# A nanobody on the ATP-cone domain of NrdR

The starting design is a nanobody that lays its three CDR loops and part of its framework against a helical face of its target, the ATP-cone domain of the transcriptional repressor NrdR from *Shewanella loihica*.

Target sequence: PRVVKQDGSRQPFDEDKLRGGMLRAVEKRPVSMDEIEQALSKIKSTLRATGEREVTSKMIGNLMMDHLVNLDKVAYIRFASVYRAFEDVSE

Starting design: EVQLVESGGRLVRTGGSLRLSCAASGRTFSILIVGWFRQAPGKEREVVAAILASDGTAWHADFVKGRFTISRDNAKNTVYLQMNSLKPEDTAVYYCAAFIKRGGFYYWAYWGQGTQVTVSS

The predicted pose of the binder on its target:
Amino acid sequence: PRVVKQDGSRQPFDEDKLRGGMLRAVEKRPVSMDEIEQALSKIKSTLRATGEREVTSKMIGNLMMDHLVNLDKVAYIRFASVYRAFEDVSE
Amino acid sequence: EVQLVESGGRLVRTGGSLRLSCAASGRTFSILIVGWFRQAPGKEREVVAAILASDGTAWHADFVKGRFTISRDNAKNTVYLQMNSLKPEDTAVYYCAAFIKRGGFYYWAYWGQGTQVTVSS
């Protein structure tokens, strides 16, 4: 699928960028390459199963978060710290 | 919904210590992470430290490691930031924020009003 970025531009899905993002999140953490590749495979499978021609970068980030919490909680926190979500929640 | 109230910011001298508090109320069971952020005038907001609500796993940014410690008291629904060895560069408004998942998406959805920390020479 193609990735719709926040600015509206579109790019082909780049597995190497996804892998790079996950590797940065788990840097210096006790997460094996096998666990990383399994998580990446599941993310790719989930994206394919949606059947959508286009996905947002936010959707990809959310899938990363879902898998990171199970891989390593410190990596999860690190990724969340750079995650930008701007929904105003009214009372 | 969730309300966050920071307190404890004040003027301190270089080398001093200060503890900030972030009291949470409302639907606090939804909070996944509580984070401390800071913003100096003219600069972008930056994350300082964060703590996982489920088990207290903590993370600290490299620029504060060894000087600041995030902790929590679940009985009081309060998260703390202990700040030691303060430097003028630490001068900023400090905010606490709550990270949640809603509708399948993750958000830093709730923010406190901020508390001013000023570190003088």

Numbering is sequential along each chain, not by antibody convention. CDR1 and CDR2 cover target Lys73, Tyr76 and Ile77, with binder Asp55 forming a salt bridge to Lys73. CDR3 spreads across target Asn62, Met65, Asp66 and Ala80.

All structures and binding effects here are predicted by computation rather than measured. Each round mutates the parent, the best binder so far.

## CDR3 and its neighbours

Round 1 makes Trp59Tyr, Tyr106Trp and Tyr107Lys. Trp59 lies against target Ile77, Arg78 and Ser81, Tyr106 against Asn62, Met65, Asp66 and Tyr83, and Tyr107 against Lys58. Predicted affinity is essentially unchanged, and the parent stays. Trp106 adds target Val69 and Tyr76 while Tyr59 keeps only Ile77, so gains and losses may cancel.

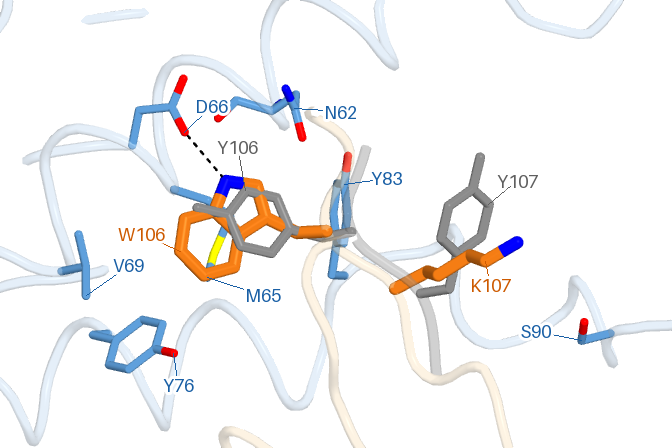
Tyr106Trp and Tyr107Lys near target Asn62, Asp66 and Ser90, with old side chains gray, new ones orange and target residues blue. Each close-up shows one of several predicted models, with close polar atoms joined by dashes; the description keeps to bonds found in a majority of the models.

Round 2 pairs Phe99Trp with Phe105Arg. Phe99 touches target Met65, Ala80 and Tyr83, and Phe105 touches Lys58, Met59 and Asn62. The pair ranks worse. Trp99 hydrogen-bonds to target Tyr76, Arg105 approaches the positive Lys58 and Arg84, and the binder shifts. The larger ring may be hard to accommodate, though neither mutation is isolated.

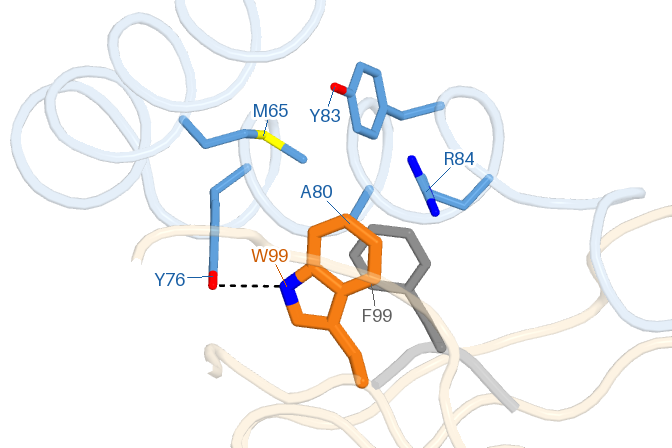
Phe99Trp among target Met65, Tyr76, Ala80 and Tyr83.

In round 3, Tyr106Lys and Trp108Leu replace residues that hydrogen-bond to the target, the first at Asn62 and Asp66, the second at the Ala80 backbone. The change is predicted to diminish binding. In a shifted pose, Lys106 only grazes target Asn62 and Leu108 meets Glu91. Between them, the two aromatics probably anchor the loop.

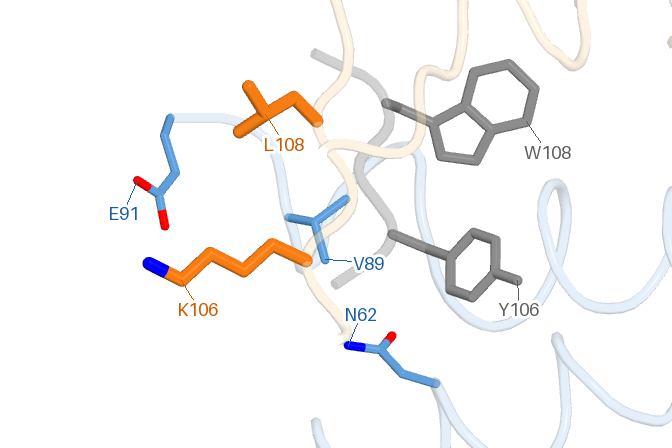
Tyr106Lys and Trp108Leu near target Asn62 and Glu91, with the old binder overlaid on the new pose.

Round 4 repeats Phe99Trp and Phe105Arg and adds Thr57Val, at a residue resting on target Lys73 and Ile77. Predicted affinity is lower. Val57 keeps only Lys73, Trp99 again bonds to target Tyr76, and Arg105 sits near Lys58. The repeated pair is the likely cause.

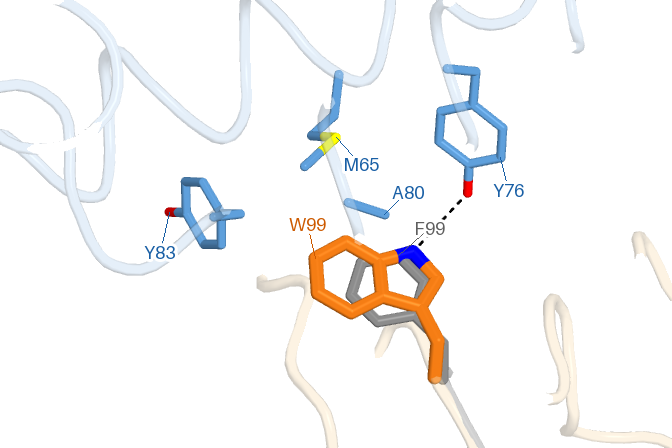
Phe99Trp beside target Met65, Tyr76, Ala80 and Tyr83.

## Position 57 and the CDR3 tip

Round 5 combines Thr57Ile, Gly104Pro and Phe105Asp. Thr57 contacts target Lys73 and Ile77, Gly104 skims Asn62, and Phe105 covers Lys58, Met59 and Asn62. The design ranks better and becomes the parent. Ile57 keeps both partners, while Asp105 and the Pro104 backbone hydrogen-bond to target Asn62. Proline may also stiffen the loop, but the credit cannot be divided.

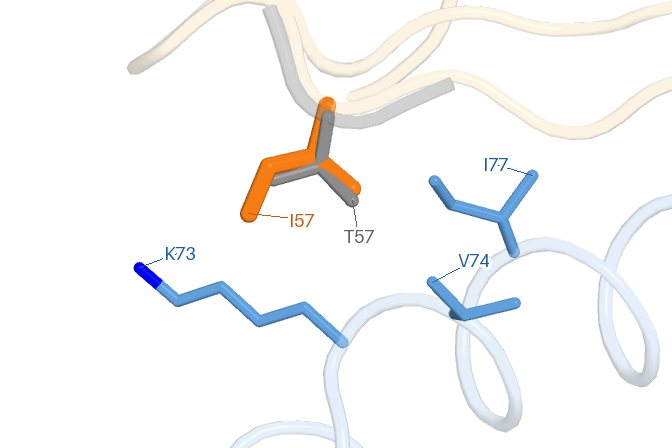
Thr57Ile with target Lys73, Val74 and Ile77.

Round 6 applies Ile57Thr and Pro104Gly, reverting the residues that meet target Lys73, Ile77 and Asn62. It probably ranks worse. Both positions keep their contacts, which leaves the result unexplained, although glycine's flexibility could contribute.

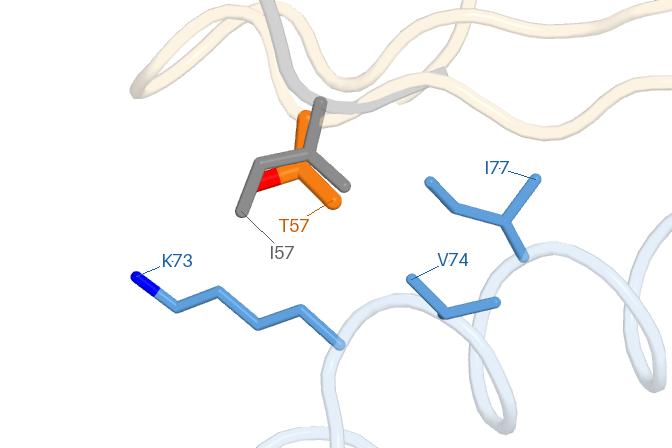
Ile57Thr with target Lys73, Val74 and Ile77.

Round 7 introduces Lys101Glu, Tyr106Asp and Tyr107Arg. Lys101 forms a salt bridge with target Asp66, Tyr106 hydrogen-bonds to it, and Tyr107 now has no lasting partner. Predicted affinity is far lower. The binder cannot be placed reliably, so new contacts are unknown. Two acids facing target Asp66 would plausibly repel it.

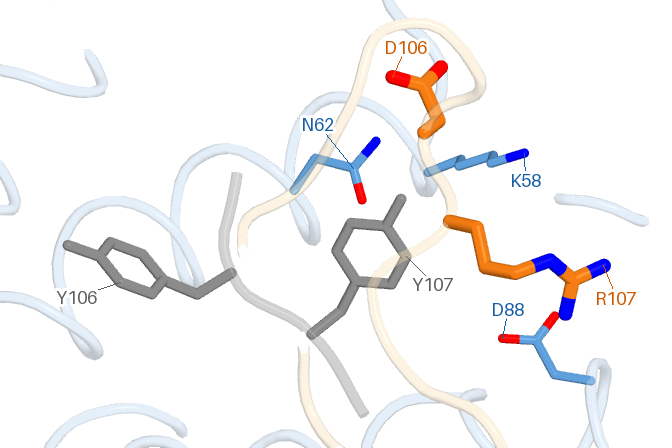
Tyr106Asp and Tyr107Arg near target Lys58, Asn62 and Asp88, with the old binder overlaid on the new pose.

## Around target Tyr76 and Lys58

Round 8 tries Leu52Trp and Tyr107Asp. Leu52 nestles against target Lys73, Tyr76 and Ile77, while Tyr107 is unengaged. Predicted affinity is probably lower. Trp52 reaches target Val69 and the Lys73 backbone, and Asp107 pairs with Lys58, but binder Lys101 loses its bridge to Asp66. The new contacts may displace more useful ones.

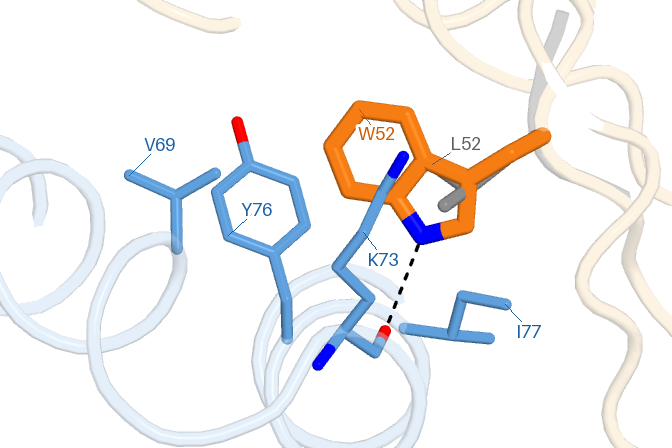
Leu52Trp among target Val69, Lys73, Tyr76 and Ile77.

In round 9, the mutations are Leu32Val and Asp105Tyr. Leu32 brushes target Tyr76, and Asp105 touches Lys58 and bonds to Asn62. Together they are predicted to diminish binding greatly. Val32 settles on Tyr76, but binder positions 104 and 105 both lose their hydrogen bonds to target Asn62. Tyrosine may fit this loop poorly, though Val32 could also be responsible.

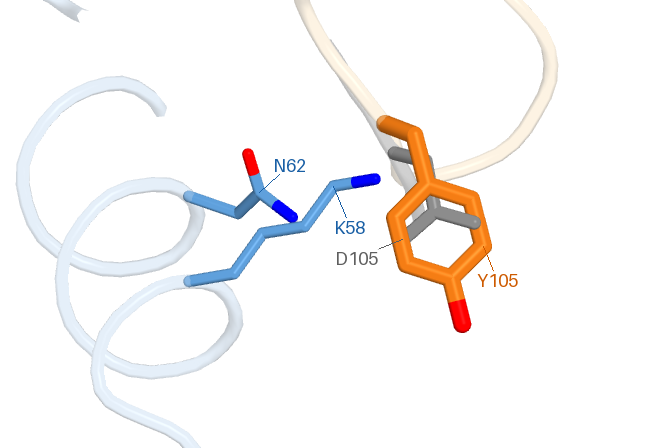
Asp105Tyr beside target Lys58 and Asn62.

## The CDR3 base and CDR2

Round 10 makes Phe99Leu and Ile100Val. Phe99 presses on target Met65 and Ala80, while Ile100 has no regular contact. The pair is predicted to boost binding and is carried forward. Leu99 only just reaches those residues, Val100 stays clear of the target, and binder Trp59 gains target Val74. Less bulk may help the binder settle.

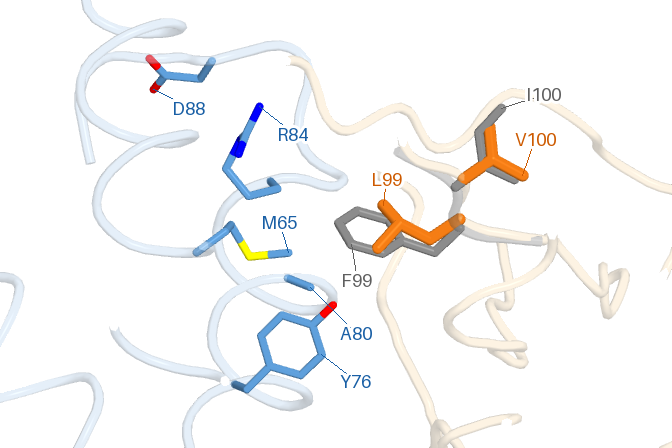
Phe99Leu and Ile100Val near target Met65, Tyr76 and Ala80.

Round 11 joins Leu99Phe and Val100Ile, at positions with little or no contact, to Ile57Thr, over target Lys73 and Ile77. It ranks about level with the parent, which stays. Phe99 regains target Met65 and Ala80, and Thr57 keeps its partners. The contacts do not explain why this reversal costs so little, so the case for smaller residues is tentative.

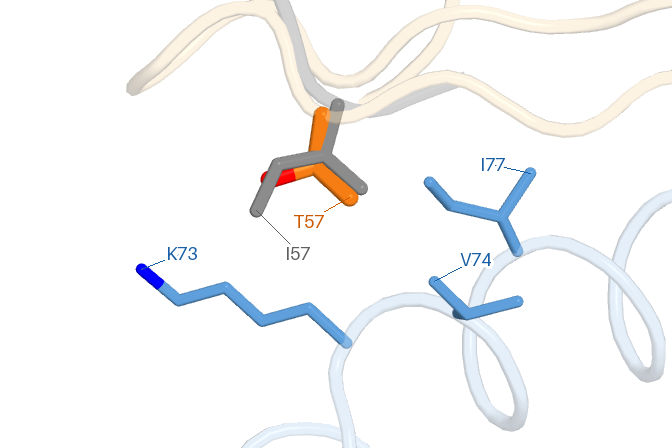
Ile57Thr beside target Lys73, Val74 and Ile77.

Round 12 brings Leu52Phe and Ala58Phe. Leu52 sits on target Lys73, Tyr76 and Ile77, and Ala58 lightly touches Val74 and Ile77. The design ranks far worse. Phe52 keeps the same partners and Phe58 merely grazes Val74, but binder Ile33 loses target Ile77, and binder Val47 and Trp59 lose Val82. The added rings may prise the surfaces apart.

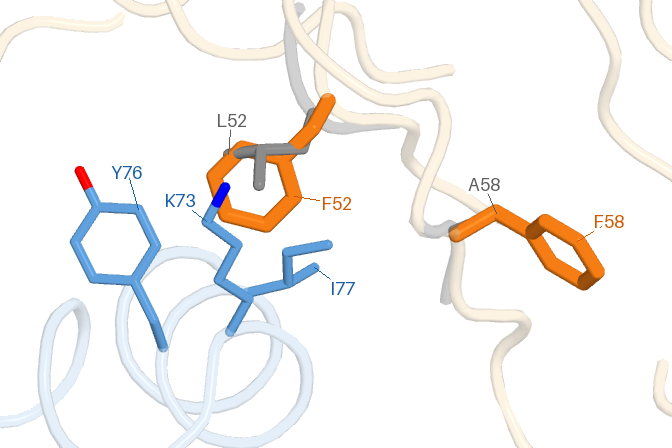
Leu52Phe and Ala58Phe with target Lys73, Tyr76 and Ile77.

## The Lys73–Ile77 ridge and the edge of CDR3

Round 13 couples Ile57Thr with Tyr107Phe. Ile57 rests on target Lys73 and Ile77, and in this parent Tyr107 hydrogen-bonds to Lys58. Predicted affinity hardly moves, and the parent is retained. Thr57 holds the same contacts and Phe107 turns to target Val89, suggesting that the Lys58 bond is dispensable.

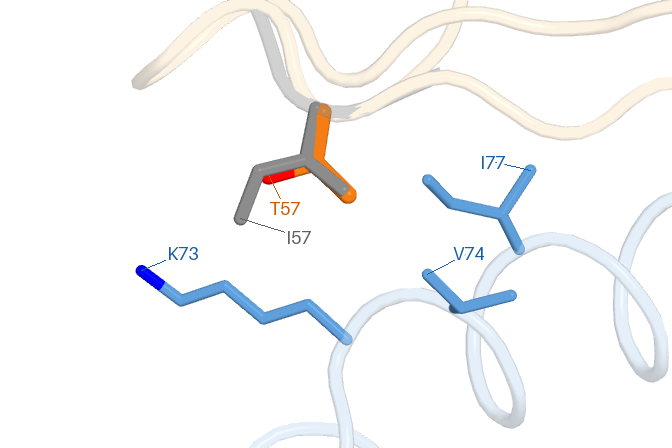
Ile57Thr near target Lys73, Val74 and Ile77.

Round 14 again makes Ile57Thr, now with Asp105Arg, replacing the acid that contacts target Lys58 and Asn62. The ranking is about the same, and neither mutation is kept. Thr57 stays on target Lys73 and Ile77, while Arg105 scarcely reaches Asn62. The aspartate's hydrogen bond therefore seems inessential.

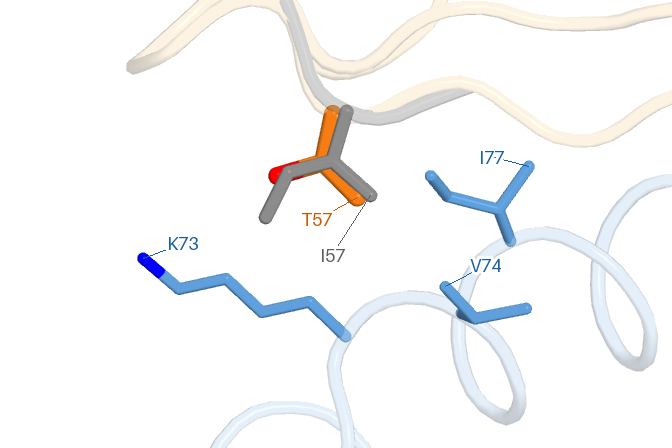
Ile57Thr alongside target Lys73, Val74 and Ile77.

Round 15 alters the same two contacts through Ile57Val and Asp105Arg. Predicted affinity is slightly higher, making this the parent. Val57 lies on target Lys73 and Ile77, and Arg105 again skims Asn62. Only valine in place of threonine separates this design from round 14, so a methyl may suit the patch a little better than a hydroxyl.

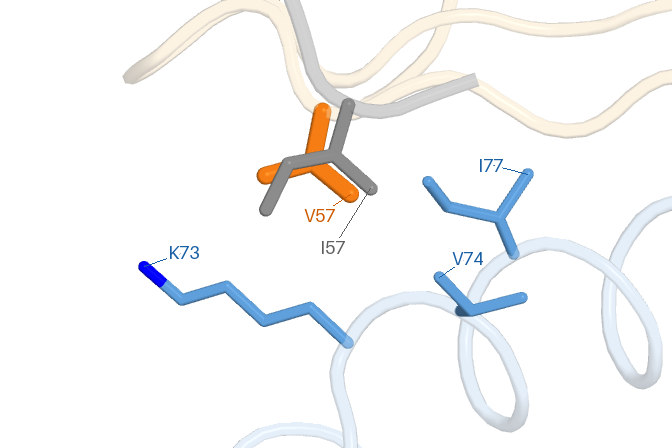
Ile57Val with target Lys73, Val74 and Ile77.

Round 16 makes Leu52Val, Val57Thr and Pro104Gly. Leu52 and Val57 share target Lys73 and Ile77, Leu52 also meets Tyr76, and Pro104 brushes Asn62. The design ranks worse. Val52 loses Lys73 and Thr57 loses Ile77, while Gly104 still brushes Asn62. Thinner packing or a looser loop could account for the drop.

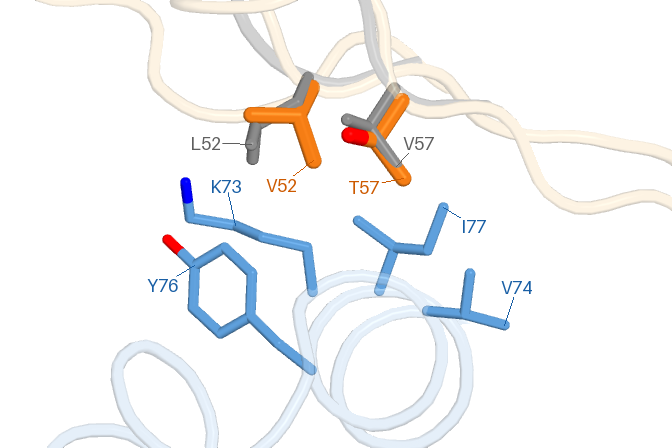
Leu52Val and Val57Thr among target Lys73, Val74, Tyr76 and Ile77.

## The whole interface

The best design comes from round 15 and carries Thr57Val, Phe99Leu, Ile100Val, Gly104Pro and Phe105Arg. It ranks far better than the start, and its interface is predicted with confidence.

Final design: EVQLVESGGRLVRTGGSLRLSCAASGRTFSILIVGWFRQAPGKEREVVAAILASDGVAWHADFVKGRFTISRDNAKNTVYLQMNSLKPEDTAVYYCAALVKRGPRYYWAYWGQGTQVTVSS

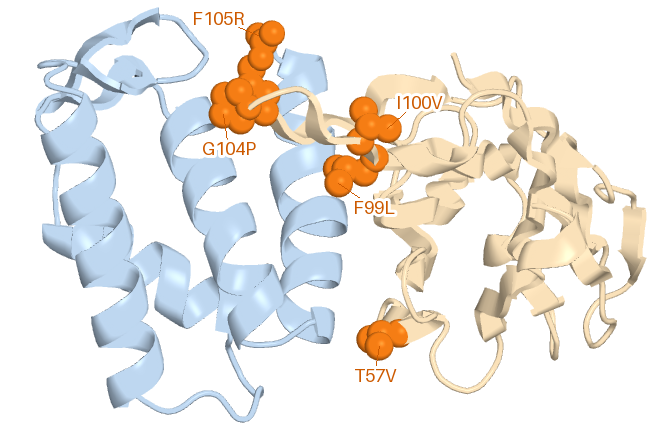
The final complex, with the target pale blue, the binder pale orange and side chains that differ from the start as orange spheres.

The predictions favor a nonpolar cover of binder Ile33, Leu52, Val57 and Trp59 around target Tyr76 and Ile77, with framework Phe37 and Val47 farther along the helix. They retain salt bridges from binder Asp55 to target Lys73 and from binder Lys101 to target Asp66. In CDR3 they favor aromatics that can hydrogen-bond at 106 and 108, probably proline at 104, and tentatively smaller aliphatic residues at 99 and 100. Position 105 accepts either charge.

Judging from combined mutations, the changes to avoid in the binder are acids at 101 and 106, rings at 52 and 58, a shorter side chain at 52, tryptophan at 99, and Tyr105 paired with Val32.